Side-chain swaps in a nanobody against a DUF5348 domain-containing protein

The target was a DUF5348 domain-containing protein from Ktedonobacterales.

Target sequence: MRKRVREGILIRDENKRYCLHELGVPLERALTFTSGYSAEIWLNREWIAGCIEGDGQDYWFFVEGGRRFLLPEHMKARYTELH

Starting nanobody, numbered sequentially along the chain: QVQLQESGGGLVQAGGSLRLSCAVSGSISNIIVMDWYRQAPGKQRELVASLADDGDTAYADSVKGRFTITRDNAKNTVYLQMNSLKPEDTAVYYCHALKLRGGGSYGFNRYWGQGTQVTVSS

Predicted complex (target, then binder):
Amino acid sequence: MRKRVREGILIRDENKRYCLHELGVPLERALTFTSGYSAEIWLNREWIAGCIEGDGQDYWFFVEGGRRFLLPEHMKARYTELH
Amino acid sequence: QVQLQESGGGLVQAGGSLRLSCAVSGSISNIIVMDWYRQAPGKQRELVASLADDGDTAYADSVKGRFTITRDNAKNTVYLQMNSLKPEDTAVYYCHALKLRGGGSYGFNRYWGQGTQVTVSS
């Protein structure tokens, strides 16, 4: 199995869902995150691993140790997928 | 609310060079990416080059090493330098901007220029 890292900017669509906008990739092909996705967010000069969960109104990013915060807009993120 | 105007297109021989310009005006805050797209007759529009607000760039495989996207912030203008042009580069080239909505609204807007024709002859 091969791993592929997709890196981009989190942008929020009109339905309040988060898409991963990868530079050089048309928006029509952007990954849309839903509940249960594991991803990393670039924060304070480090990649922070966590899980994305929706609550019906907003999306949250859950980090190890019980911390959580609203998934930010215009933040670098990456997603590792298996082929 | 964002206006994009392309210029610099024209007829050029294969192996030649052109520089396209995209003048950006209007409400330009929160534009996070400027792109060049192209569309040849009978084909779908394709993304050619992208420039992020942090300076990162990306290119389609078909133009890597030949095309360069740059920005002059003082002039609010984005350029596409096209070198080693081939007949298959013949297309209408469109400037595109991706702008995030602000002020409590979610989502984004896409803005397009009117296009400029590039024709590469043998």
């Amino acid at each position: 199995m091969r791993k592929r890292v997709r890196e981009g900017i989190l942008i929020r669509d009109e339905n309040k869902r988060y898409c991963l906008h990868e530079l050089g990739v048309p928006l029509e092909r952007a990954l849309t995150f839903t509940s249960g996705y594991s991803a990393e967010i670039w924060l304070n000069r480090e990649w922070i691993a966590g899980c994305i969960e929706g609550d019906g109104q907003d999306y949250w990013f859950f980090v190890e140790g019980g911390r959580r915060f609203l998934l930010p807009e215009h933040m670098k993120a990456r997603y590792t997928e298996l082929h | 609310q964002v206006q994009l105007q392309e210029s610099g297109g024209g007829l050029v021989q294969a192996g030649g060079s052109l520089r396209l310009s995209c003048a950006v005006s209007g409400s330009i805050s929160n534009i996070i990416v400027m792109d060049w797209y192209r569309q040849a007759p009978g084909k779908q529009r394709e993304l050619v080059a992208s420039l992020a607000d942090d300076g990162d760039t990306a290119y389609a495989d078909s133009v890597k090493g030949r095309f360069t996207i740059t920005r002059d912030n003082a002039k609010n203008t984005v350029y596409l330098q096209m070198n080693s042009l081939k007949p298959e580069d013949t297309a209408v080239y469109y400037c595109h901007a991706l702008k995030l909505r602000g002020g409590g609204s979610y989502g984004f807007n896409r803005y397009w220029g009117q296009g400029t024709q590039v024709t590469v002859s043998s």

All structures and binding outcomes here were computed predictions, not laboratory measurements.

The first variant was L51M+L98V. In the binder, L51 of CDR2 grazed target L23, while L98 of CDR3 lay against target H21 and L27. With these swaps, predicted binding went up. M51 still only grazed L23, and the shorter V98 kept L27 but left H21. Elsewhere, binder D53 gained a hydrogen bond to target H74, and binder D54 and D56 formed salt bridges with target K76, although binder V33 lost target H21 and binder Y106 lost its hydrogen bond to target R12. The new polar contacts may have outweighed the losses, but neither swap could be credited alone. Both were carried forward.

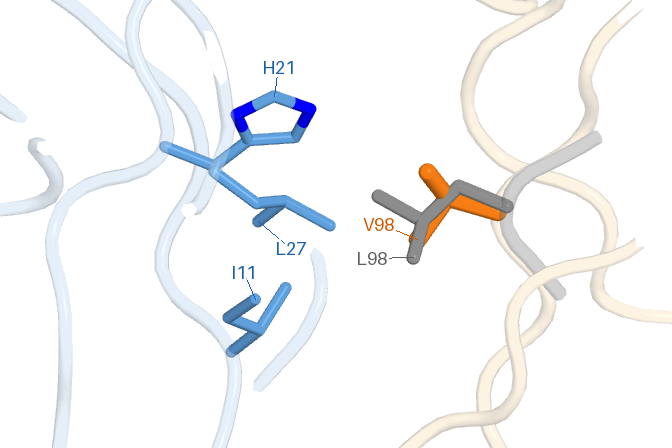
L98V beside target I11, H21 and L27, with the old side chain gray, the new one orange and target residues blue. Here and below, any dashes link polar atoms that lie close in one sampled model; some don't hold up in repeat predictions, and the text doesn't count them.

S50G+F108A changed CDR2's S50, which touched target L23 and hydrogen-bonded to the backbone of G24, and CDR3's F108, which rested on target I11 and L27. Predicted binding was far weaker than that of the best design so far, and no reliable complex emerged. Losing a hydroxyl and an aromatic ring probably removed both polar and hydrophobic support, in unknown proportions.

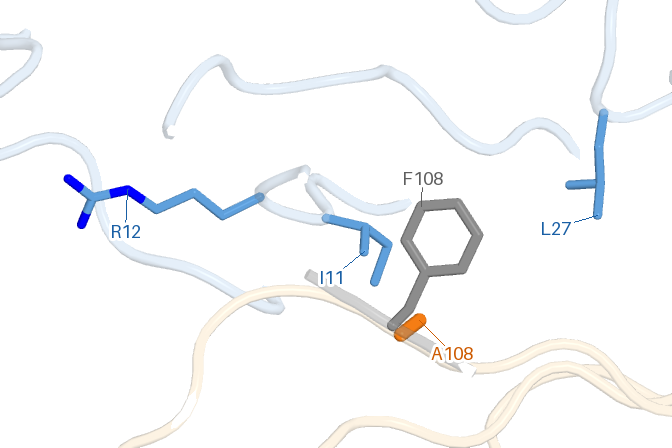
F108A beside target I11, R12 and L27.

In A52L+R110K, the original A52 of CDR2 sat against target L23, and R110 of CDR3 lay along target L27 while pairing with E28. The result was a large decline in predicted binding, with no dependable placement of the nanobody. Leucine may have crowded L23, or lysine, though still positive, may have been a poor substitute for arginine's broad, flat tip.

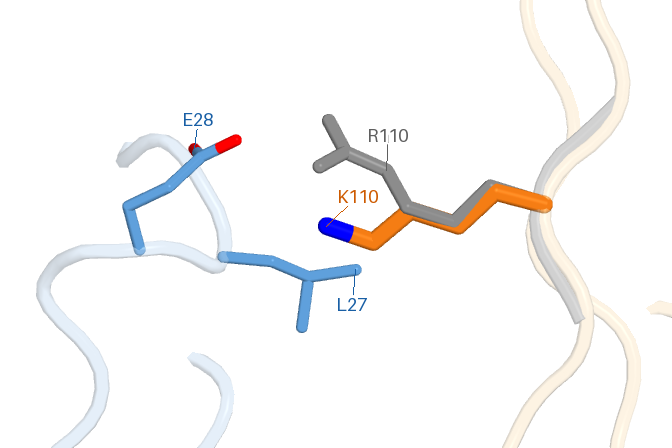
R110K near target L27 and E28, overlaid on the earlier design's pose.

S50N+G107A altered the serine beside target L23 and G24, together with CDR3's G107, whose backbone hydrogen-bonded to that of target R12. The pair severely compromised predicted affinity and left the binding geometry uncertain. Asparagine is bulkier than serine, and alanine restricts the backbone more than glycine, so either could have disturbed a close fit.

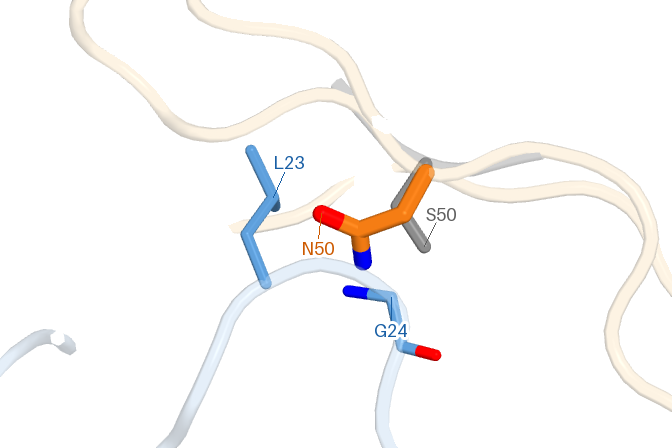
S50N near target L23 and G24, overlaid on the earlier design's pose.

S50N+D53G combined the same serine swap with one at CDR2's D53, which touched and hydrogen-bonded to target H74. Modelled binding got much worse, and no convincing arrangement was found. Glycine could not supply the side-chain hydrogen bond, but S50N might have been harmful by itself.

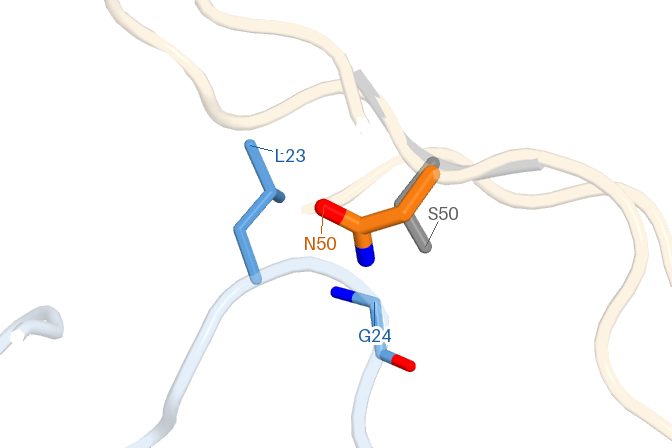
S50N and the neighboring target residues L23 and G24, overlaid on the earlier design's pose.

L100F+R110K involved CDR3's L100, nestled against target I11, E73 and H74, and the arginine that met target L27 and E28. Predicted binding went down steeply, without a trustworthy complex. A rigid ring may not have fitted the leucine's space. R110K had now featured in two poor variants, which cast suspicion on it without isolating its effect.

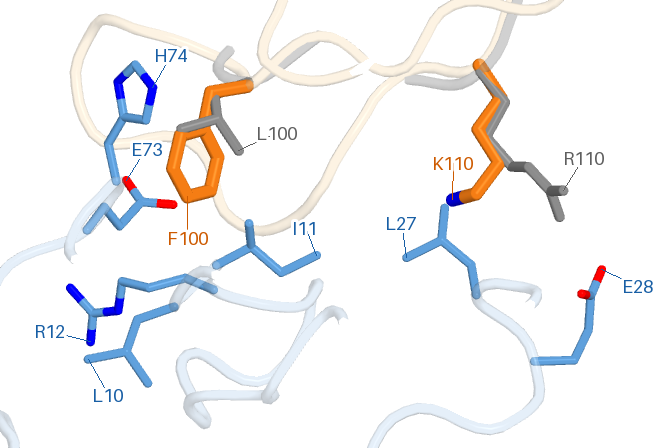
L100F+R110K among target L10, I11, R12, L27, E28, E73 and H74, overlaid on the earlier design's pose.

D56N replaced the CDR2 aspartate that formed a salt bridge with target K76. This variant's computed binding was much weaker than that of the best design so far, and its position on the target was unresolved. Asparagine has nearly the same shape but no charge, suggesting that this design relied on the ion pair.

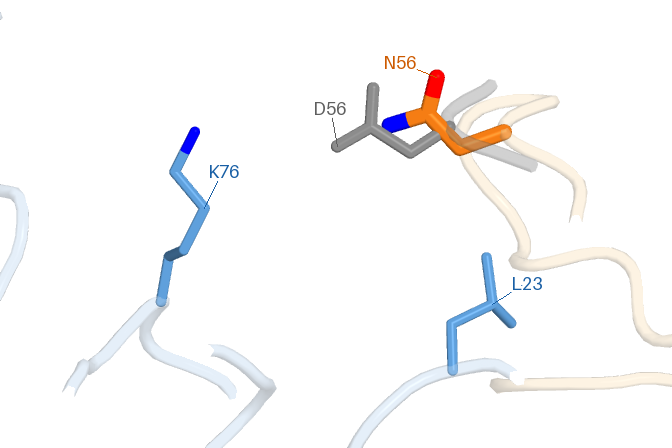
D56N beside target L23 and K76.

S50A removed just the hydroxyl from the binder serine that touched target L23 and bonded to the G24 backbone. It brought a decline in predicted binding. A50 still touched L23, but the hydrogen bond was gone, and framework residue L47 lost contact with target V25. A small polar side chain seemed to suit this site, consistent with the earlier glycine and asparagine variants.

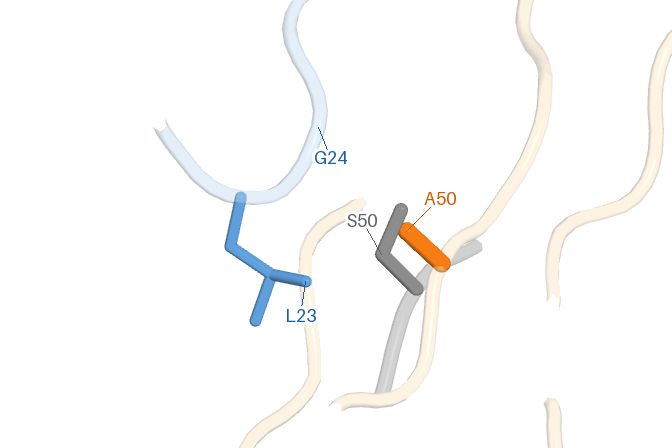
S50A beside target L23 and G24.

D53Q changed the binder aspartate that hydrogen-bonded to target H74. The swap badly compromised predicted affinity, yielding no credible docked structure. Glutamine can also form hydrogen bonds, but it is longer and neutral, so aspartate's reach or charge probably mattered here.

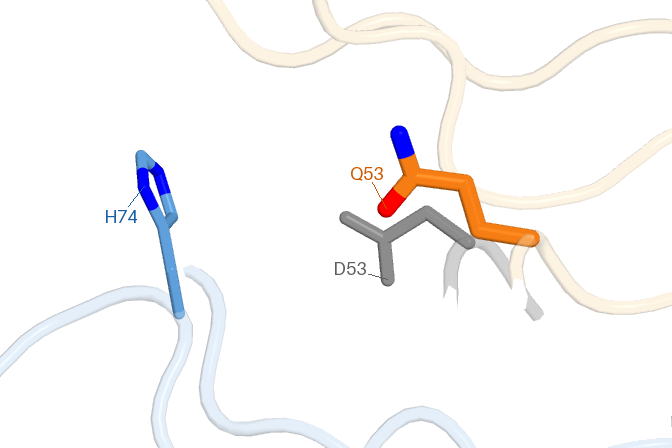
D53Q beside target H74.

D56T returned to the binder aspartate paired with target K76. Expected binding got far worse, and the complex could not be modelled with confidence. Threonine, like asparagine, lacked the negative charge, which again pointed to the salt bridge in this design.

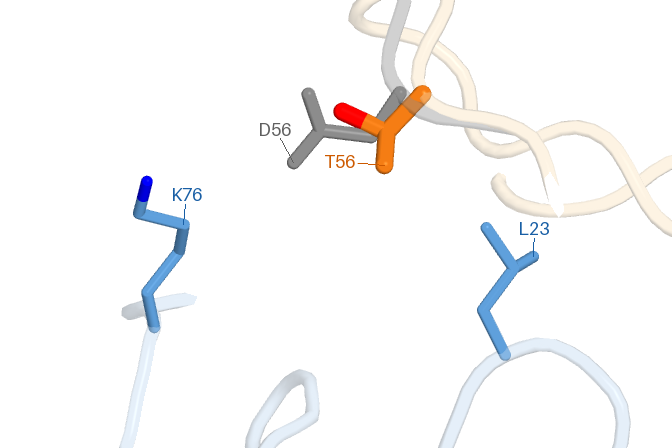
D56T beside target L23 and K76.

R101M replaced the CDR3 arginine that formed a salt bridge with target E14. Predicted binding dropped sharply, leaving no well-defined complex. Methionine offered a long, flexible chain but nothing to pair with glutamate, so the positive charge was the likely requirement.

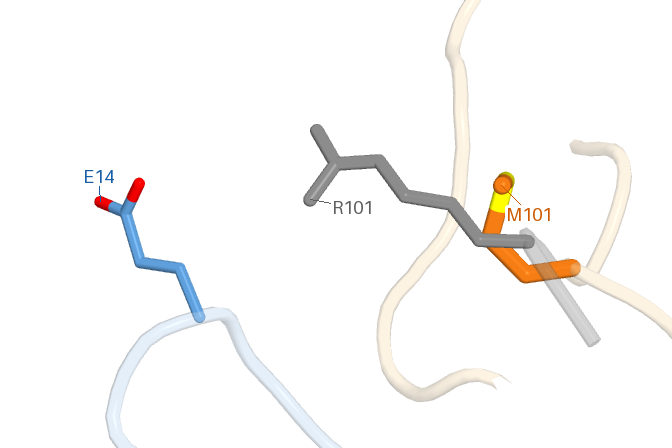
R101M beside target E14.

F108W enlarged the CDR3 ring resting on target I11 and L27. Predicted binding was stronger than that of the best design so far. W108 kept those contacts and also reached target R12, D13 and C19. Binder I32 gained contact with target I9, and binder Y106 recovered its hydrogen bond to R12, while binder D54 lost its salt bridge to target K76. The larger indole probably covered this patch more fully. The swap was kept.

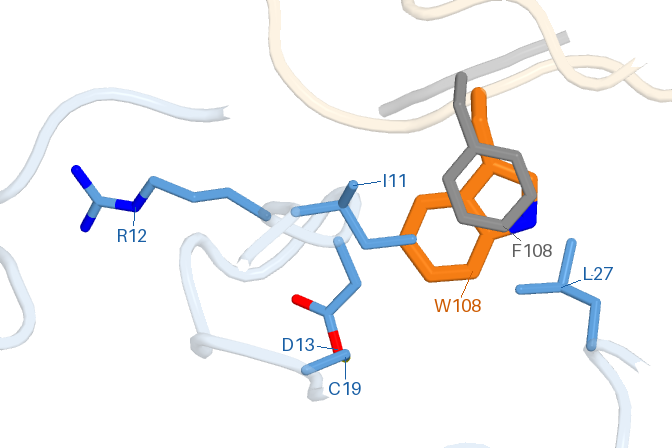
F108W among target I11, R12, D13, C19 and L27.

I32F changed a CDR1 residue that now touched target I9 and H74. A large decline in computed binding followed. F32 retained both neighbors and added target I11, but binder L100 lost target E73. The ring may have intruded on space that L100 needed, so an added contact did not necessarily mean a better fit.

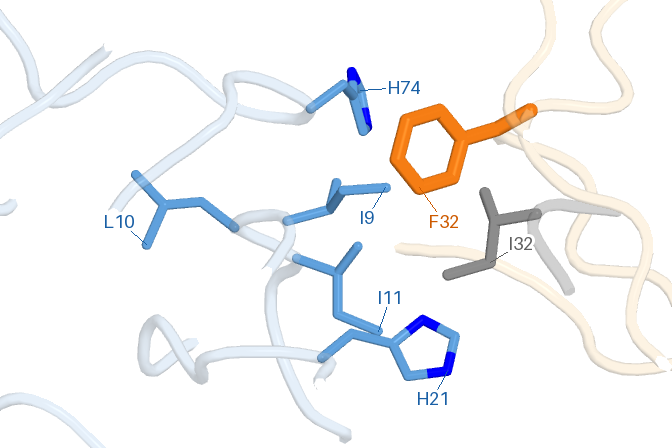
I32F among target I9, L10, I11, H21 and H74.

D56N was then made in the W108 design, where binder D56 no longer paired with target K76 and only brushed L23. Here the swap boosted predicted affinity. N56 likewise only brushed L23, while binder I32 and V33 gained contact with target H21. With the salt bridge already absent, the charge was presumably dispensable, although the local contacts did not explain the gain. The same swap had thus given opposite results in two backgrounds. N56 was carried forward.

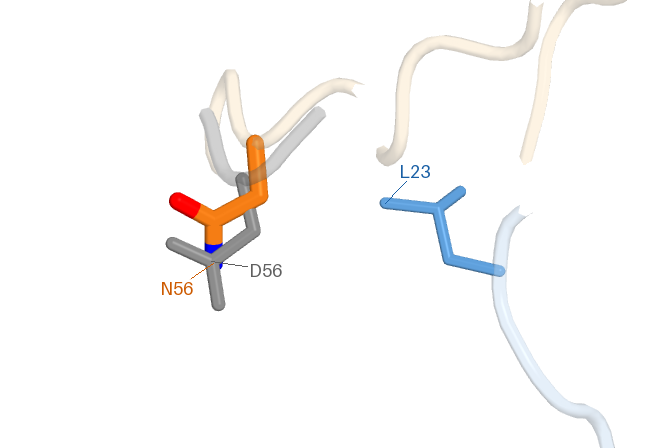
D56N beside target L23.

N56V replaced that binder asparagine, still only at the fringe of target L23. Modelled binding got much worse, with no reliable placement on the target. So slight a contact could not account for this. Valine, branched near the backbone like the threonine tried earlier, may have disfavored the shape of CDR2.

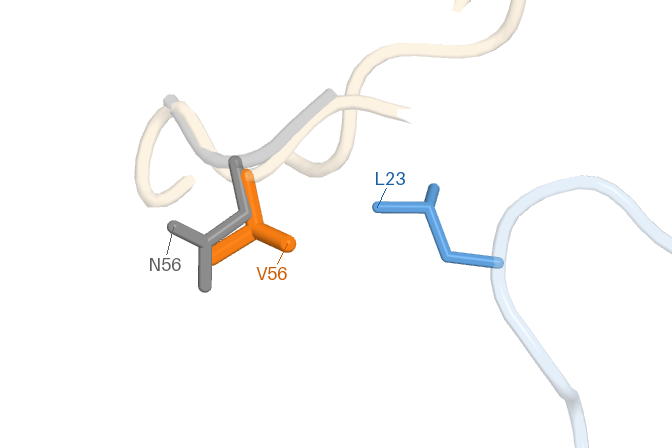
N56V near target L23, overlaid on the earlier design's pose.

W108Y changed the binder tryptophan spanning target I11, R12, D13, C19 and L27. Predicted binding went down substantially. Y108 reached only I11 and L27, as phenylalanine had. Binder I32 and V33 lost target H21, and binder L100 traded target E73 for H74. New contacts from binder V33 to target L23 and from binder D53 to H74 did not compensate. A single ring was apparently too small to do the indole's job.

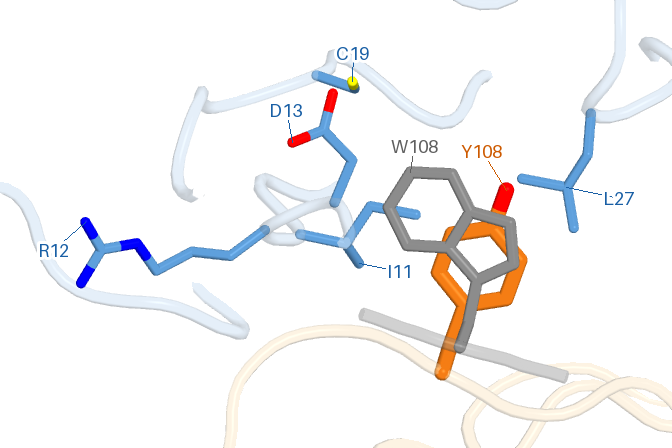
W108Y among target I11, R12, D13, C19 and L27.

A52S+Y106L altered the binder alanine against target L23 and CDR3's Y106, which hydrogen-bonded to target R12 and lay against R12, K16 and E73. Predicted binding was far weaker than that of the best design so far. S52 still touched L23. L106 met target R12, E14 and K16 but lost E73 and the hydrogen bond. Binder D53 gained a hydrogen bond to target H74, while binder I32 lost target H21. Tyrosine's ring and hydroxyl probably suited these charged neighbors better, though placing a polar serine against L23 may also have contributed.

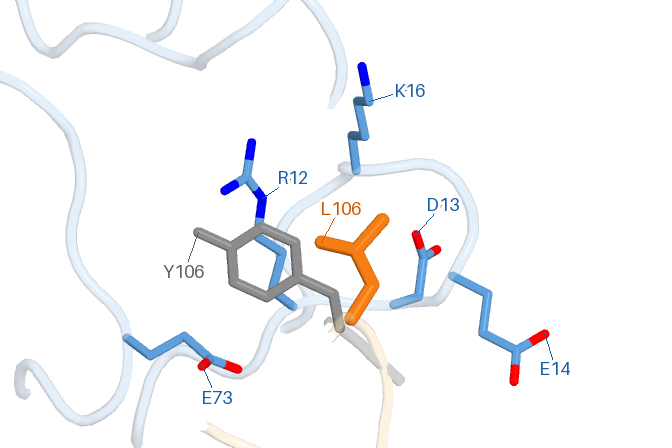
Y106L among target R12, D13, E14, K16 and E73.

The best design overall carried L51M+D56N+L98V+F108W. It had a confidently modelled interface and was predicted to bind far better than the starting nanobody.

Final sequence: QVQLQESGGGLVQAGGSLRLSCAVSGSISNIIVMDWYRQAPGKQRELVASMADDGNTAYADSVKGRFTITRDNAKNTVYLQMNSLKPEDTAVYYCHAVKLRGGGSYGWNRYWGQGTQVTVSS

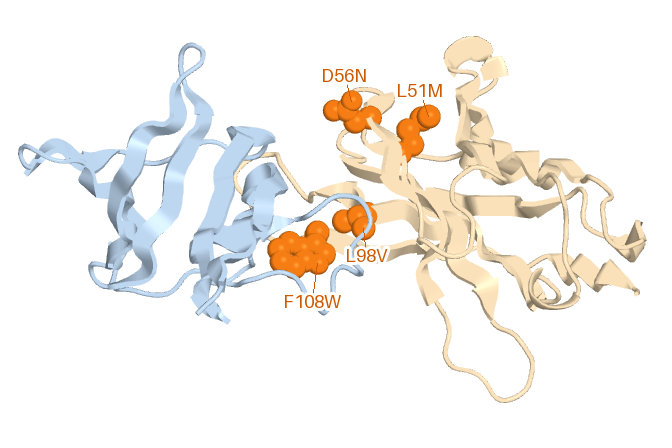
The whole final complex, with the target pale blue, the binder pale orange and side chains that differ from the start as orange spheres.

The predictions favored a binder that used CDR3 to cover the target's hydrophobic I11 and L27 while satisfying the charges nearby. The clearest preferences were tryptophan at 108, over phenylalanine or tyrosine, and a positive R101 opposite target E14. The favored design also kept binder Y106 and G107 hydrogen-bonded to target R12, R110 paired with target E28, and the aliphatic V98 and L100 against target L27 and I11, respectively, though these were only tested in paired swaps.

Outside CDR3, binder I32 and V33 met target H21, the small S50, A52 and A58 surrounded target L23, and framework L47 covered target G24 to P26. Serine was preferred at 50 and aspartate at 53, although their earlier hydrogen bonds were absent from the final model. Position 56 favored aspartate while it paired with target K76, and asparagine once it did not. The predictions argued against threonine or valine at 56, phenylalanine at 32, and removing a charge that was still engaged in a salt bridge.